The chemical problem at this site was how to cover aromatic and aliphatic side chains while also accommodating the charged and polar groups beside them. The target was a thioesterase domain-containing protein from Roseobacteraceae, possibly just one domain of it, and the binder was a 65-residue minibinder. All structures and binding effects described here were computed rather than measured.

Target sequence: MNLYFRLFWTLLRAFWLPKLTLTAQLEREFRVLPNDIDVNLHMNNGRYLTIADLMIVEFFARTGFLKTLIRNRWKPVLGGSIITYRRQLKLGEKYKVRYHWIGSDARWNYLAFKFIGSDGRLSASGYCKGAAVSRMGLVTIVDAFAAWGTSIPDVMLPDAVLHWKECEADLLI

Starting binder: MSEEDIAELEEAFDEIARLFAAEFQEKLKENPDADLVELMKDIYRRIYPFMFRTFRKALEKLKNQ

Predicted structure:
């Protein structure tokens, strides 16, 4: 199964599944395919982020944010990601991906993801951040949530995200 | 499409995925010097009809709702 087939099935399934709230925990099972591996017969490190994007697509579709993007002619953008790897996923191994929104600042939504191997142990963990972009530039979180019709939860970002933000400032100079 | 229908299709897609991975591993074991890209293509060509039929079942269930 190629990535386009996985993407299309993700969208089709999301059309019929129950809607999600912003704070929902999303979990999906996958299997490591021959087209996911590198030469050492383990899941390619970059493929983890591609699989995580399937979770983002399902989340947007099931929360109604995808409709908000289309209606306003906004484009989703990924502002950055971090990922750390603990255990490789072998060819043919069944694994789970967990995904949820963890908060926002003025410009970005932050989301956490985890890859859990067949043995129940952590394979990889990370964060990503995203926003909408209009013809006028980056859509603020206040404006995005207003258009979506959802109130912004009052949550504190984890210390790890705050440290990541500091690291990014240095990286981009 | 019901949640039971979705679960049934997920199981069918996973079984296809399991068979793809298993056949790849078996063929590589039989011929460790196999061209990995050509091996993947050959197995994929055989699996693709099952993927397409499983997907068509999903569309038929949409049509009946």
């Amino acid at each position: 199964m190629n990535l386009y087939f996985r993407l299309f099935w993700t969208l089709l399934r999301a059309f019929w599944l129950p809607k999600l709230t912003l704070t929902a925990q999303l979990e999906r099972e996958f299997r490591v395919l021959p087209n996911d591996i590198d030469v050492n017969l383990h899941m390619n490190n970059g493929r983890y982020l591609t699989i995580a994007d399937l979770m983002i697509v399902e989340f947007f579709a099931r929360t109604g944010f995808l409709k908000t993007l289309i209606r306003n002619r906004w484009k989703p953008v990924l502002g950055g990601s971090i990922i750390t790897y603990r255990r490789q996923l072998k060819l043919g191994e069944k694994y789970k991906v967990r995904y949820h929104w963890i908060g926002s600042d003025a410009r970005w939504n932050y989301l956490a993801f985890k890859f859990i191997g067949s043995d129940g142990r952590l394979s990889a963990s990370g964060y990503c951040k995203g926003a909408a972009v209009s013809r006028m530039g980056l859509v603020t979180i206040v404006d995005a949530f207003a258009a979506w019709g959802t109130s912004i939860p009052d949550v504190m970002l984890p210390d790890a995200v705050l440290h990541w933000k500091e690291c990014e400032a240095d990286l981009l100079i | 499409m019901s949640e039971e229908d979705i679960a049934e299709l997920e199981e069918a897609f996973d079984e296809i995925a399991r068979l793809f991975a298993a056949e790849f591993q078996e063929k590589l074991k039989e011929n460790p010097d196999a061209d990995l890209v050509e091996l993947m293509k050959d197995i994929y060509r055989r699996i693709y009809p099952f993927m397409f039929r499983t997907f068509r079942k999903a569309l038929e269930k949409l049509k009946n709702q």

The binder used two helices. Helix 1 ran from the target's W16, R13 and W9, past its basic R31 and K94, to its P34 and L91. Helix 2 lay against the target's N-terminal region, including F5, F8 and L12. Each step was made on, and compared with, the best design so far, called the reference.

## Step 1: R18E and F24L

Against the target, this double mutant was predicted to perform far worse than the reference. Both positions were on helix 1, where R18 had rested against target R31 and F24 had covered target P34 and L91. The variant could not be placed reliably, so the charge reversal and the loss of the ring could not be separated. Neither was kept.

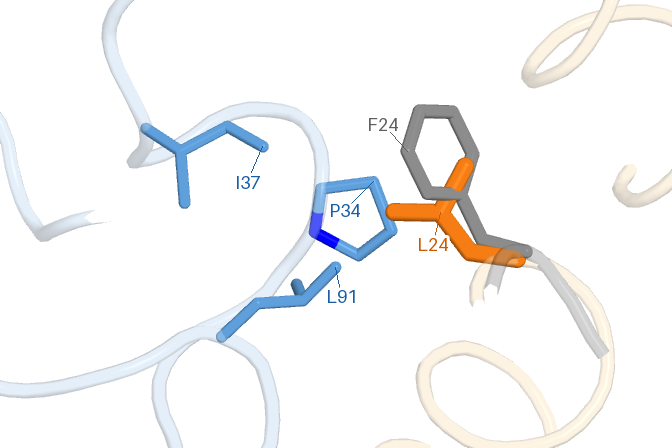
F24L laid onto the earlier pose, with the old side chain in gray, the new one in orange, and target P34, I37 and L91 in blue. Only one of the repeated predictions is pictured each time, with dashes for its possible hydrogen bonds; the text goes by what most predictions agree on, which may be fewer bonds.

## Step 2: Q65Y

Predicted binding after Q65Y was about the same. The binder's C-terminal glutamine had only grazed target W16, whereas tyrosine packed against it. An aromatic contact at a potentially mobile chain end may have been worth little, and Q65 stayed.

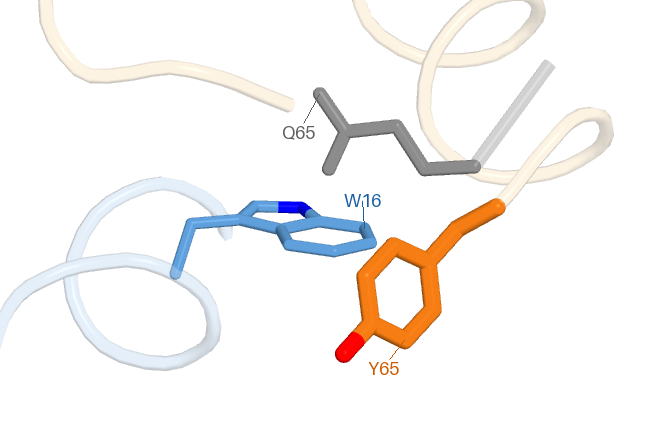
Q65Y beside target W16.

## Step 3: F55H

For F55H, the computed result was a loss relative to the reference. On helix 2, F55 had sat against target F5, F8 and L12. Histidine kept the phenylalanine contacts and hydrogen-bonded to the backbone of target F5, but no longer reached L12. Binder F13 also lost target F5. The hydrogen bond probably did not repay the cost of putting a smaller, more polar ring into a greasy patch, and F55 was retained.

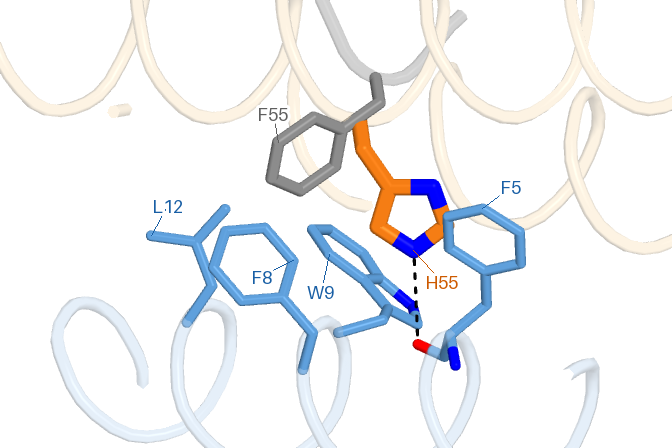
F55H among target F5, F8, W9 and L12.

## Step 4: A17E and M51L

Together, A17E and M51L were predicted to be favorable for binding. On helix 1, A17 had touched target R31, while the longer glutamate lay against target L33. On helix 2, leucine kept methionine's contact with target F5 but gave up target M1.

An acid may have suited this basic neighborhood, and leucine offered a less flexible hydrophobic side chain, but neither mutation was tested alone. The contacts did not readily explain the gain, especially as binder D14 lost its salt bridge to target K94. Both mutations entered the reference.

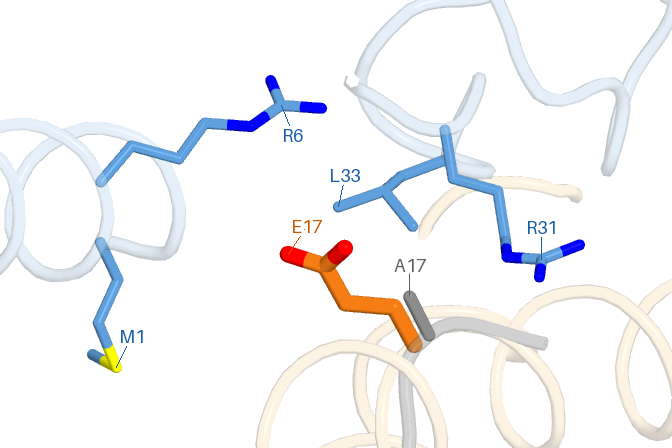
A17E with target M1, R6, R31 and L33.

## Step 5: L59M

The L59M form was modelled as performing on a par with the new reference. By now L59, on helix 2, only brushed target F8. Methionine reached target L12, and the bridge from binder D14 to target K94 returned, without a net benefit. Either hydrophobic side chain seemed adequate, and leucine stayed.

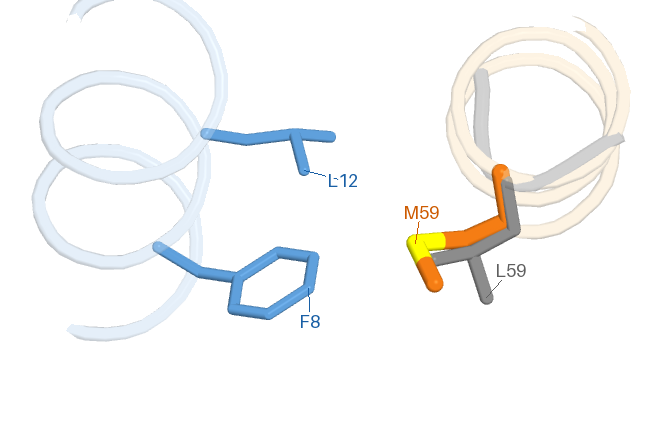
L59M near target F8 and L12.

## Step 6: F20R

Binding after F20R was predicted to be much weaker. The helix 1 phenylalanine had packed against target P34, which arginine hardly touched. Binder Y44 gained a hydrogen bond to target N35, but binder L51 lost target F5. Aromatic faces pair well with proline rings, so replacing that pairing with a flexible, charged chain was the likely cost. F20 was kept.

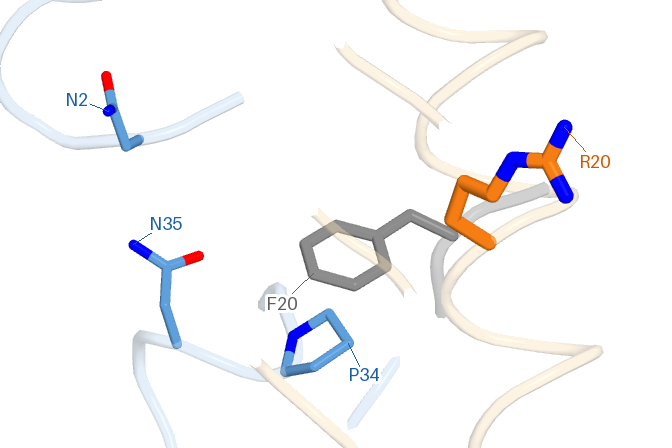
F20R with target N2, P34 and N35.

## Step 7: L59D

With L59D, predicted binding showed a loss against the reference. Leucine's light touch on target F8 gave way to no lasting contact at all, although binder D14 again paired with target K94. Since methionine had been tolerated, the trouble was plausibly a charge beside a hydrophobic surface, or aspartate's poor helix propensity. The mutation was dropped.

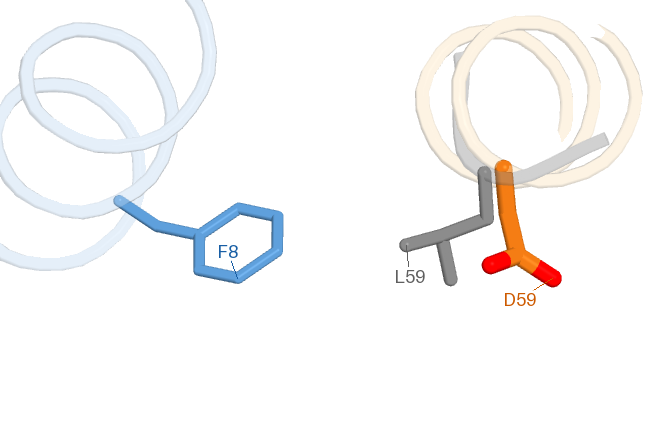
L59D near target F8.

## Step 8: R18Q

R18Q was neutral for computed binding. Glutamine lay against target R31 just as arginine had, which suggested that this contact did not need a positive charge and that another flexible, polar side chain could serve. The reference kept R18.

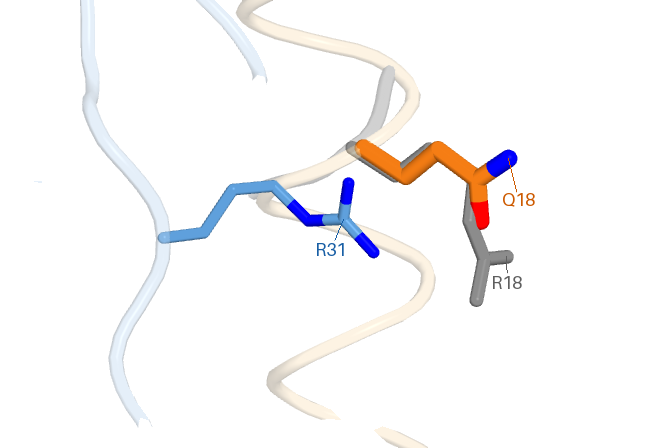
R18Q beside target R31.

## Step 9: E17Q and Q25K

The form carrying E17Q and Q25K was expected to bind about as well as the reference. Q17 still rested on target L33. Farther along helix 1, K25 preserved both the packing against target L91 and the hydrogen bond to its backbone. Unless opposing effects cancelled, reach seemed to matter more than charge at these positions. Neither mutation was carried forward.

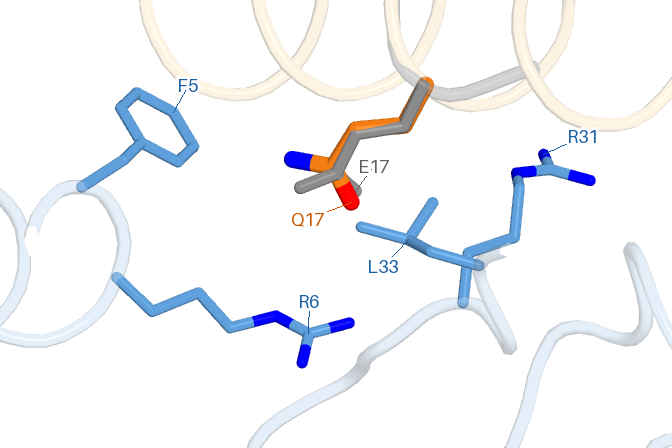
E17Q with target F5, R6, R31 and L33.

## Step 10: A21P and L62V

Modelled binding after A21P and L62V was far weaker. A21 had touched target L91, and L62, on helix 2, had covered target F15 and W16. No dependable binding geometry emerged for the variant. Proline could have distorted helix 1, and the shorter valine could have fallen short of the aromatic rings, but the blame could not be assigned. Both were discarded.

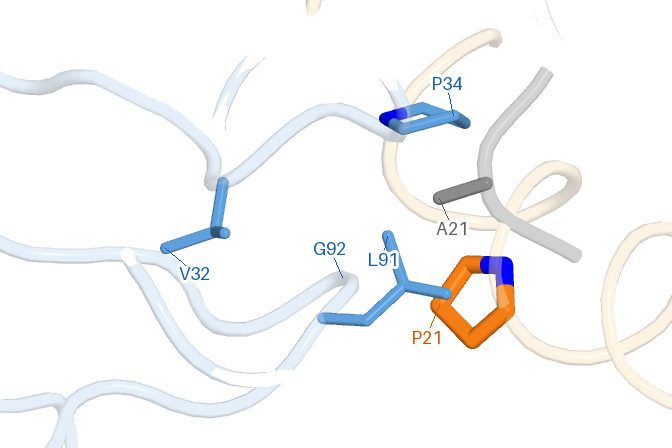
A21P laid onto the earlier pose, with target V32, P34, L91 and G92.

## Step 11: A21R

For A21R, the prediction was a large loss in binding. Alanine had reached target L91 with just a methyl group, implying that the helix passed close to the target there. With arginine the complex had no well-defined arrangement. Crowding was a plausible cause, perhaps along with repulsion from target R31, and the reference was unchanged.

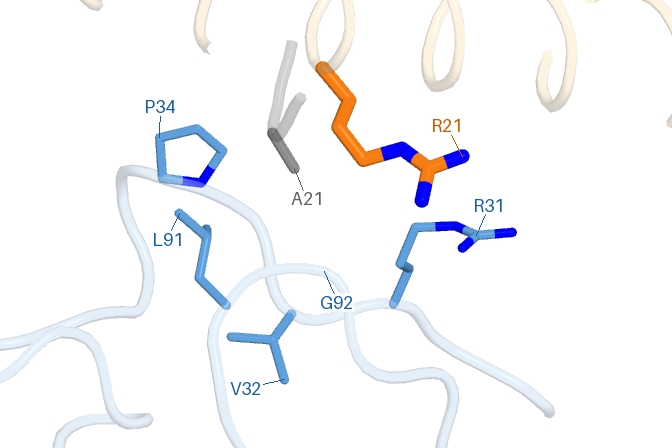
A21R with target R31, V32, P34, L91 and G92.

## Step 12: Q25M

Q25M was predicted to be neutral for binding. Methionine kept the packing against target L91 but could not reproduce glutamine's hydrogen bond to that backbone, and binder Y44 lost contact with target M1. The hydrogen bond apparently added little, as is common when water can take its place. Q25 stayed.

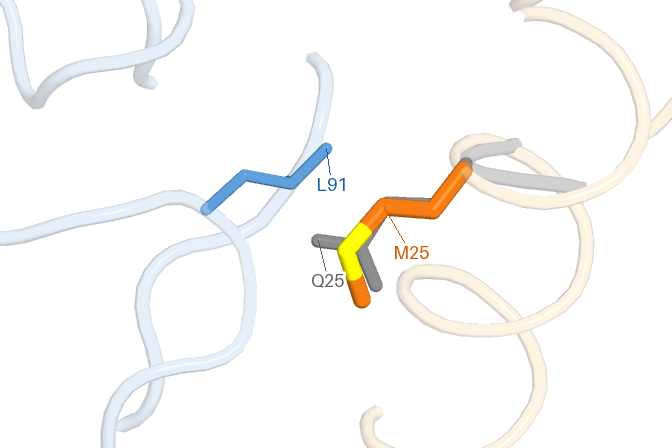
Q25M beside target L91.

## Step 13: R18W and L51I

The R18W and L51I form performed far worse than the reference in the calculations. R18 had contacted target R31 and L51 had contacted target F5, but the variant's placement was too uncertain to show what replaced these interactions. A bulky indole on helix 1, a beta-branched residue on helix 2, or both could have been responsible. Neither was adopted.

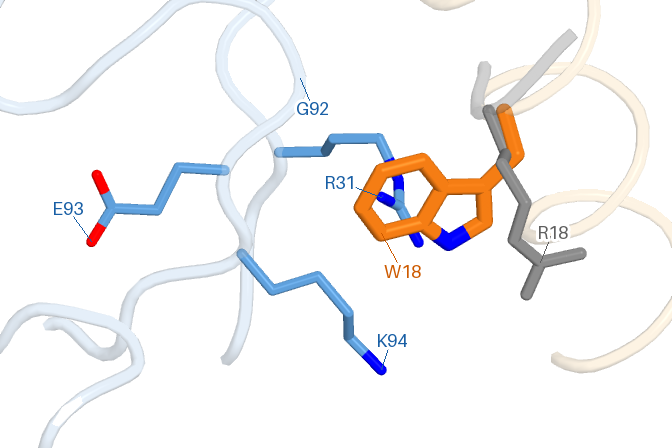
R18W laid onto the earlier pose, with target R31, G92, E93 and K94.

## Step 14: A21V

Predicted binding after A21V was stronger. Valine kept alanine's contact with target L91 and extended it to G92. Elsewhere, binder E17 met target R31, binder F20 met target L33, and binder Y44 hydrogen-bonded to target N2, while binder Q25 lost its hydrogen bond to the target backbone.

Taken with the arginine and proline variants, this suggested a shallow space with room for a little more hydrocarbon on an intact helix. V21 joined the reference.

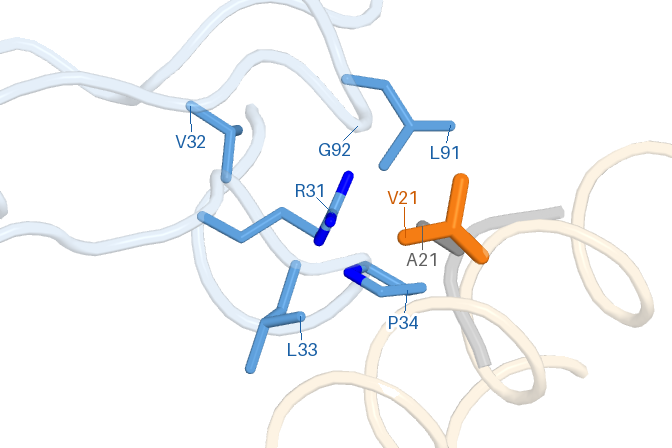
A21V with target R31, V32, L33, P34, L91 and G92.

## Step 15: I6E

The computed result for I6E was a loss relative to the updated reference. Near the start of helix 1, isoleucine had packed against target R13 and L17. Glutamate kept both contacts and added a salt bridge to target R28. Stripping water from a carboxylate next to a leucine may have cost more than the ion pair returned, and I6 was retained.

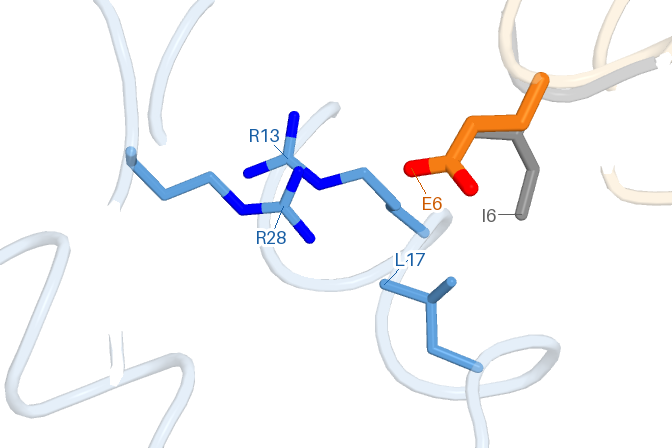
I6E with target R13, L17 and R28.

## Step 16: M1P

M1P was neutral for modelled binding. At the binder's N-terminus, proline lay against target W16 as methionine had, and binder L62 picked up target L12. Outside the helix, proline could presumably supply a nonpolar surface without disrupting the backbone. The mutation was not carried forward.

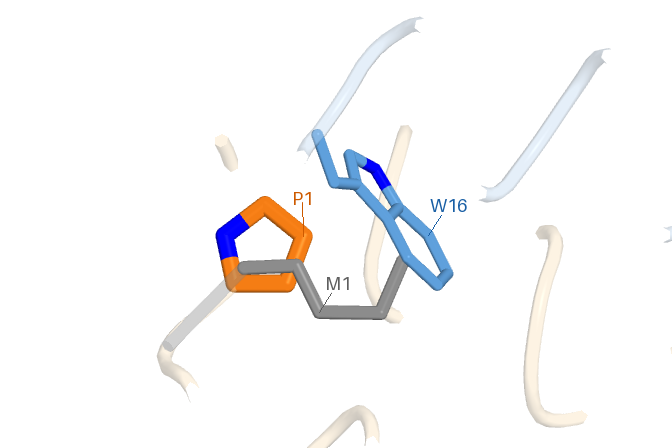
Binder M1P beside target W16.

## Step 17: R18F

Against the target, the R18F form was predicted to do far worse than the reference. R18 had packed against target R31 despite their like charges, yet replacing it with phenylalanine left no trustworthy bound structure. Glutamine had been tolerated, so losing the charge was an unlikely explanation. The position seemed to dislike a rigid aromatic group, which also fitted the earlier tryptophan double mutant. R18 stayed.

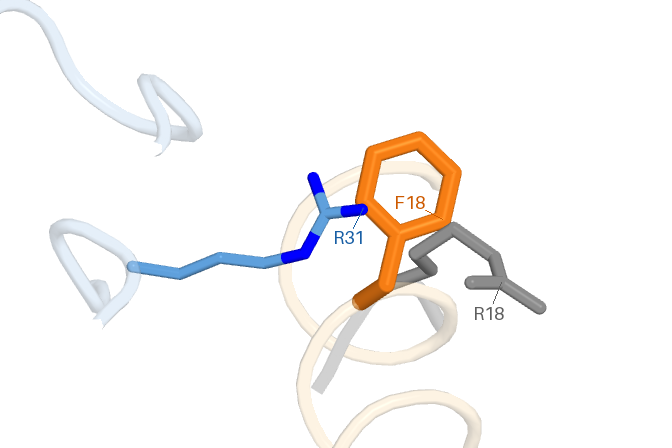
R18F beside target R31.

## Step 18: F13V and Y44T

Binding after F13V and Y44T was computed to be weaker. On helix 1, V13 kept target W9 but lost target M1. On helix 2, Y44 had packed against target M1, N2 and F5 and hydrogen-bonded to N2, whereas threonine made no persistent contact. Binder E10 also lost its hydrogen bond to target W9. Either smaller side chain could have caused the decline, and both were dropped.

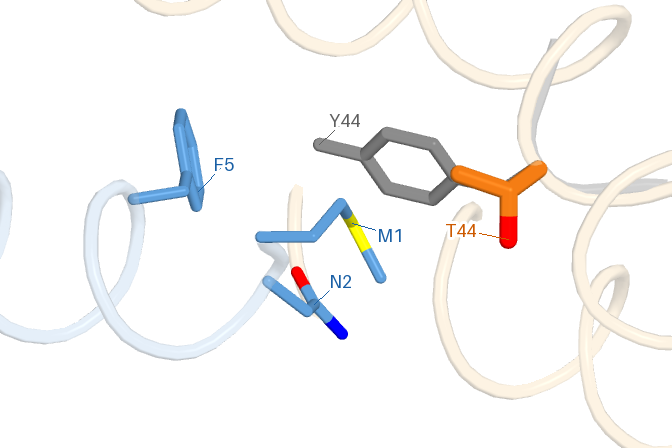
Y44T with target M1, N2 and F5.

## Step 19: Y44D

Y44D was favorable for predicted binding. Aspartate gave up tyrosine's packing and its bond to target N2, forming hydrogen bonds to the backbone of target M1 and to target N35 instead. Binder F20 shifted from target L33 to N35, binder L36 gained target L41, and binder F52 gained target F5.

The ring was therefore dispensable. A short carboxylate may have let helix 2 settle closer while engaging polar groups that threonine had not. D44 entered the reference.

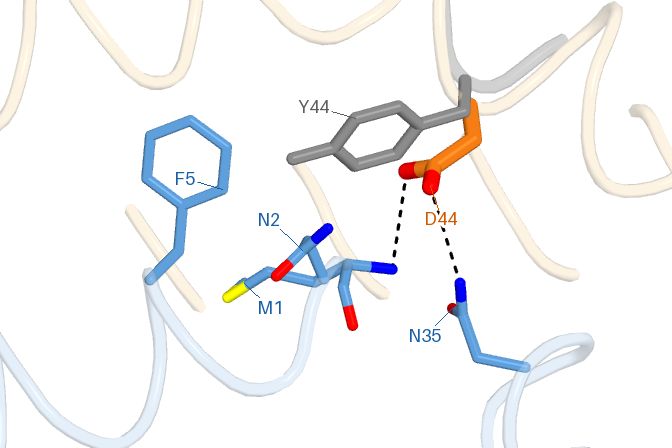
Y44D with target M1, N2, F5 and N35.

## The resulting design

The best design came from step 19 and carried A17E, A21V, Y44D and M51L. It was predicted to bind far better than the start, with a confidently modelled interface.

Final binder: MSEEDIAELEEAFDEIERLFVAEFQEKLKENPDADLVELMKDIDRRIYPFLFRTFRKALEKLKNQ

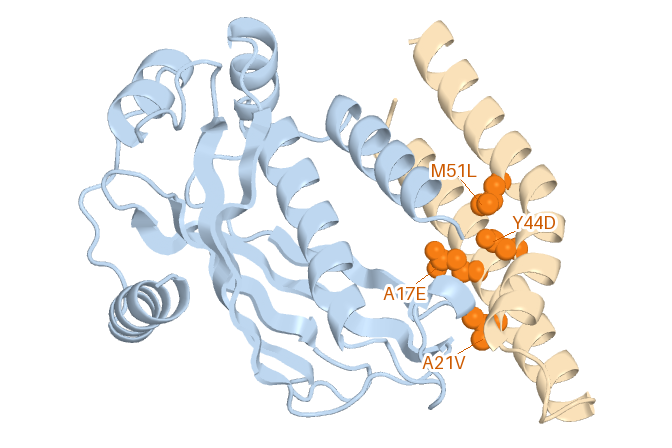
The whole final complex, with the target in pale blue, the binder in pale orange, and the side chains that differ from the start as orange spheres.

The predictions favored hydrophobic coverage along both helices. The clearest cases were an aromatic ring at binder position 20 against target P34, phenylalanine at 55 against target F5 and F8, an aliphatic residue at 6 near target L17, and leucine or methionine at 59. Binder F13, F24, L51 and L62 also made nonpolar contacts, but were only ever changed in pairs.

Around this surface, the models preferred a compact hydrophobe, valine, at 21 against target L91 and G92, and aspartate at 44 for the target's N-terminal backbone and N35. Position 18 accepted arginine or glutamine, 17 appeared to accept glutamate or glutamine, and 25 and the chain ends were permissive. The salt bridges from binder E10 to target R13 and from binder D14 to target R31 and K94 were present in the final model but never tested directly.

On these predictions, the things to avoid were arginine at 20 or 21, an aromatic ring at 18, acids at 6 or 59, histidine at 55, and probably proline within helix 1. A new hydrogen bond or salt bridge was not enough to justify a polar group where the target offered a hydrophobic surface.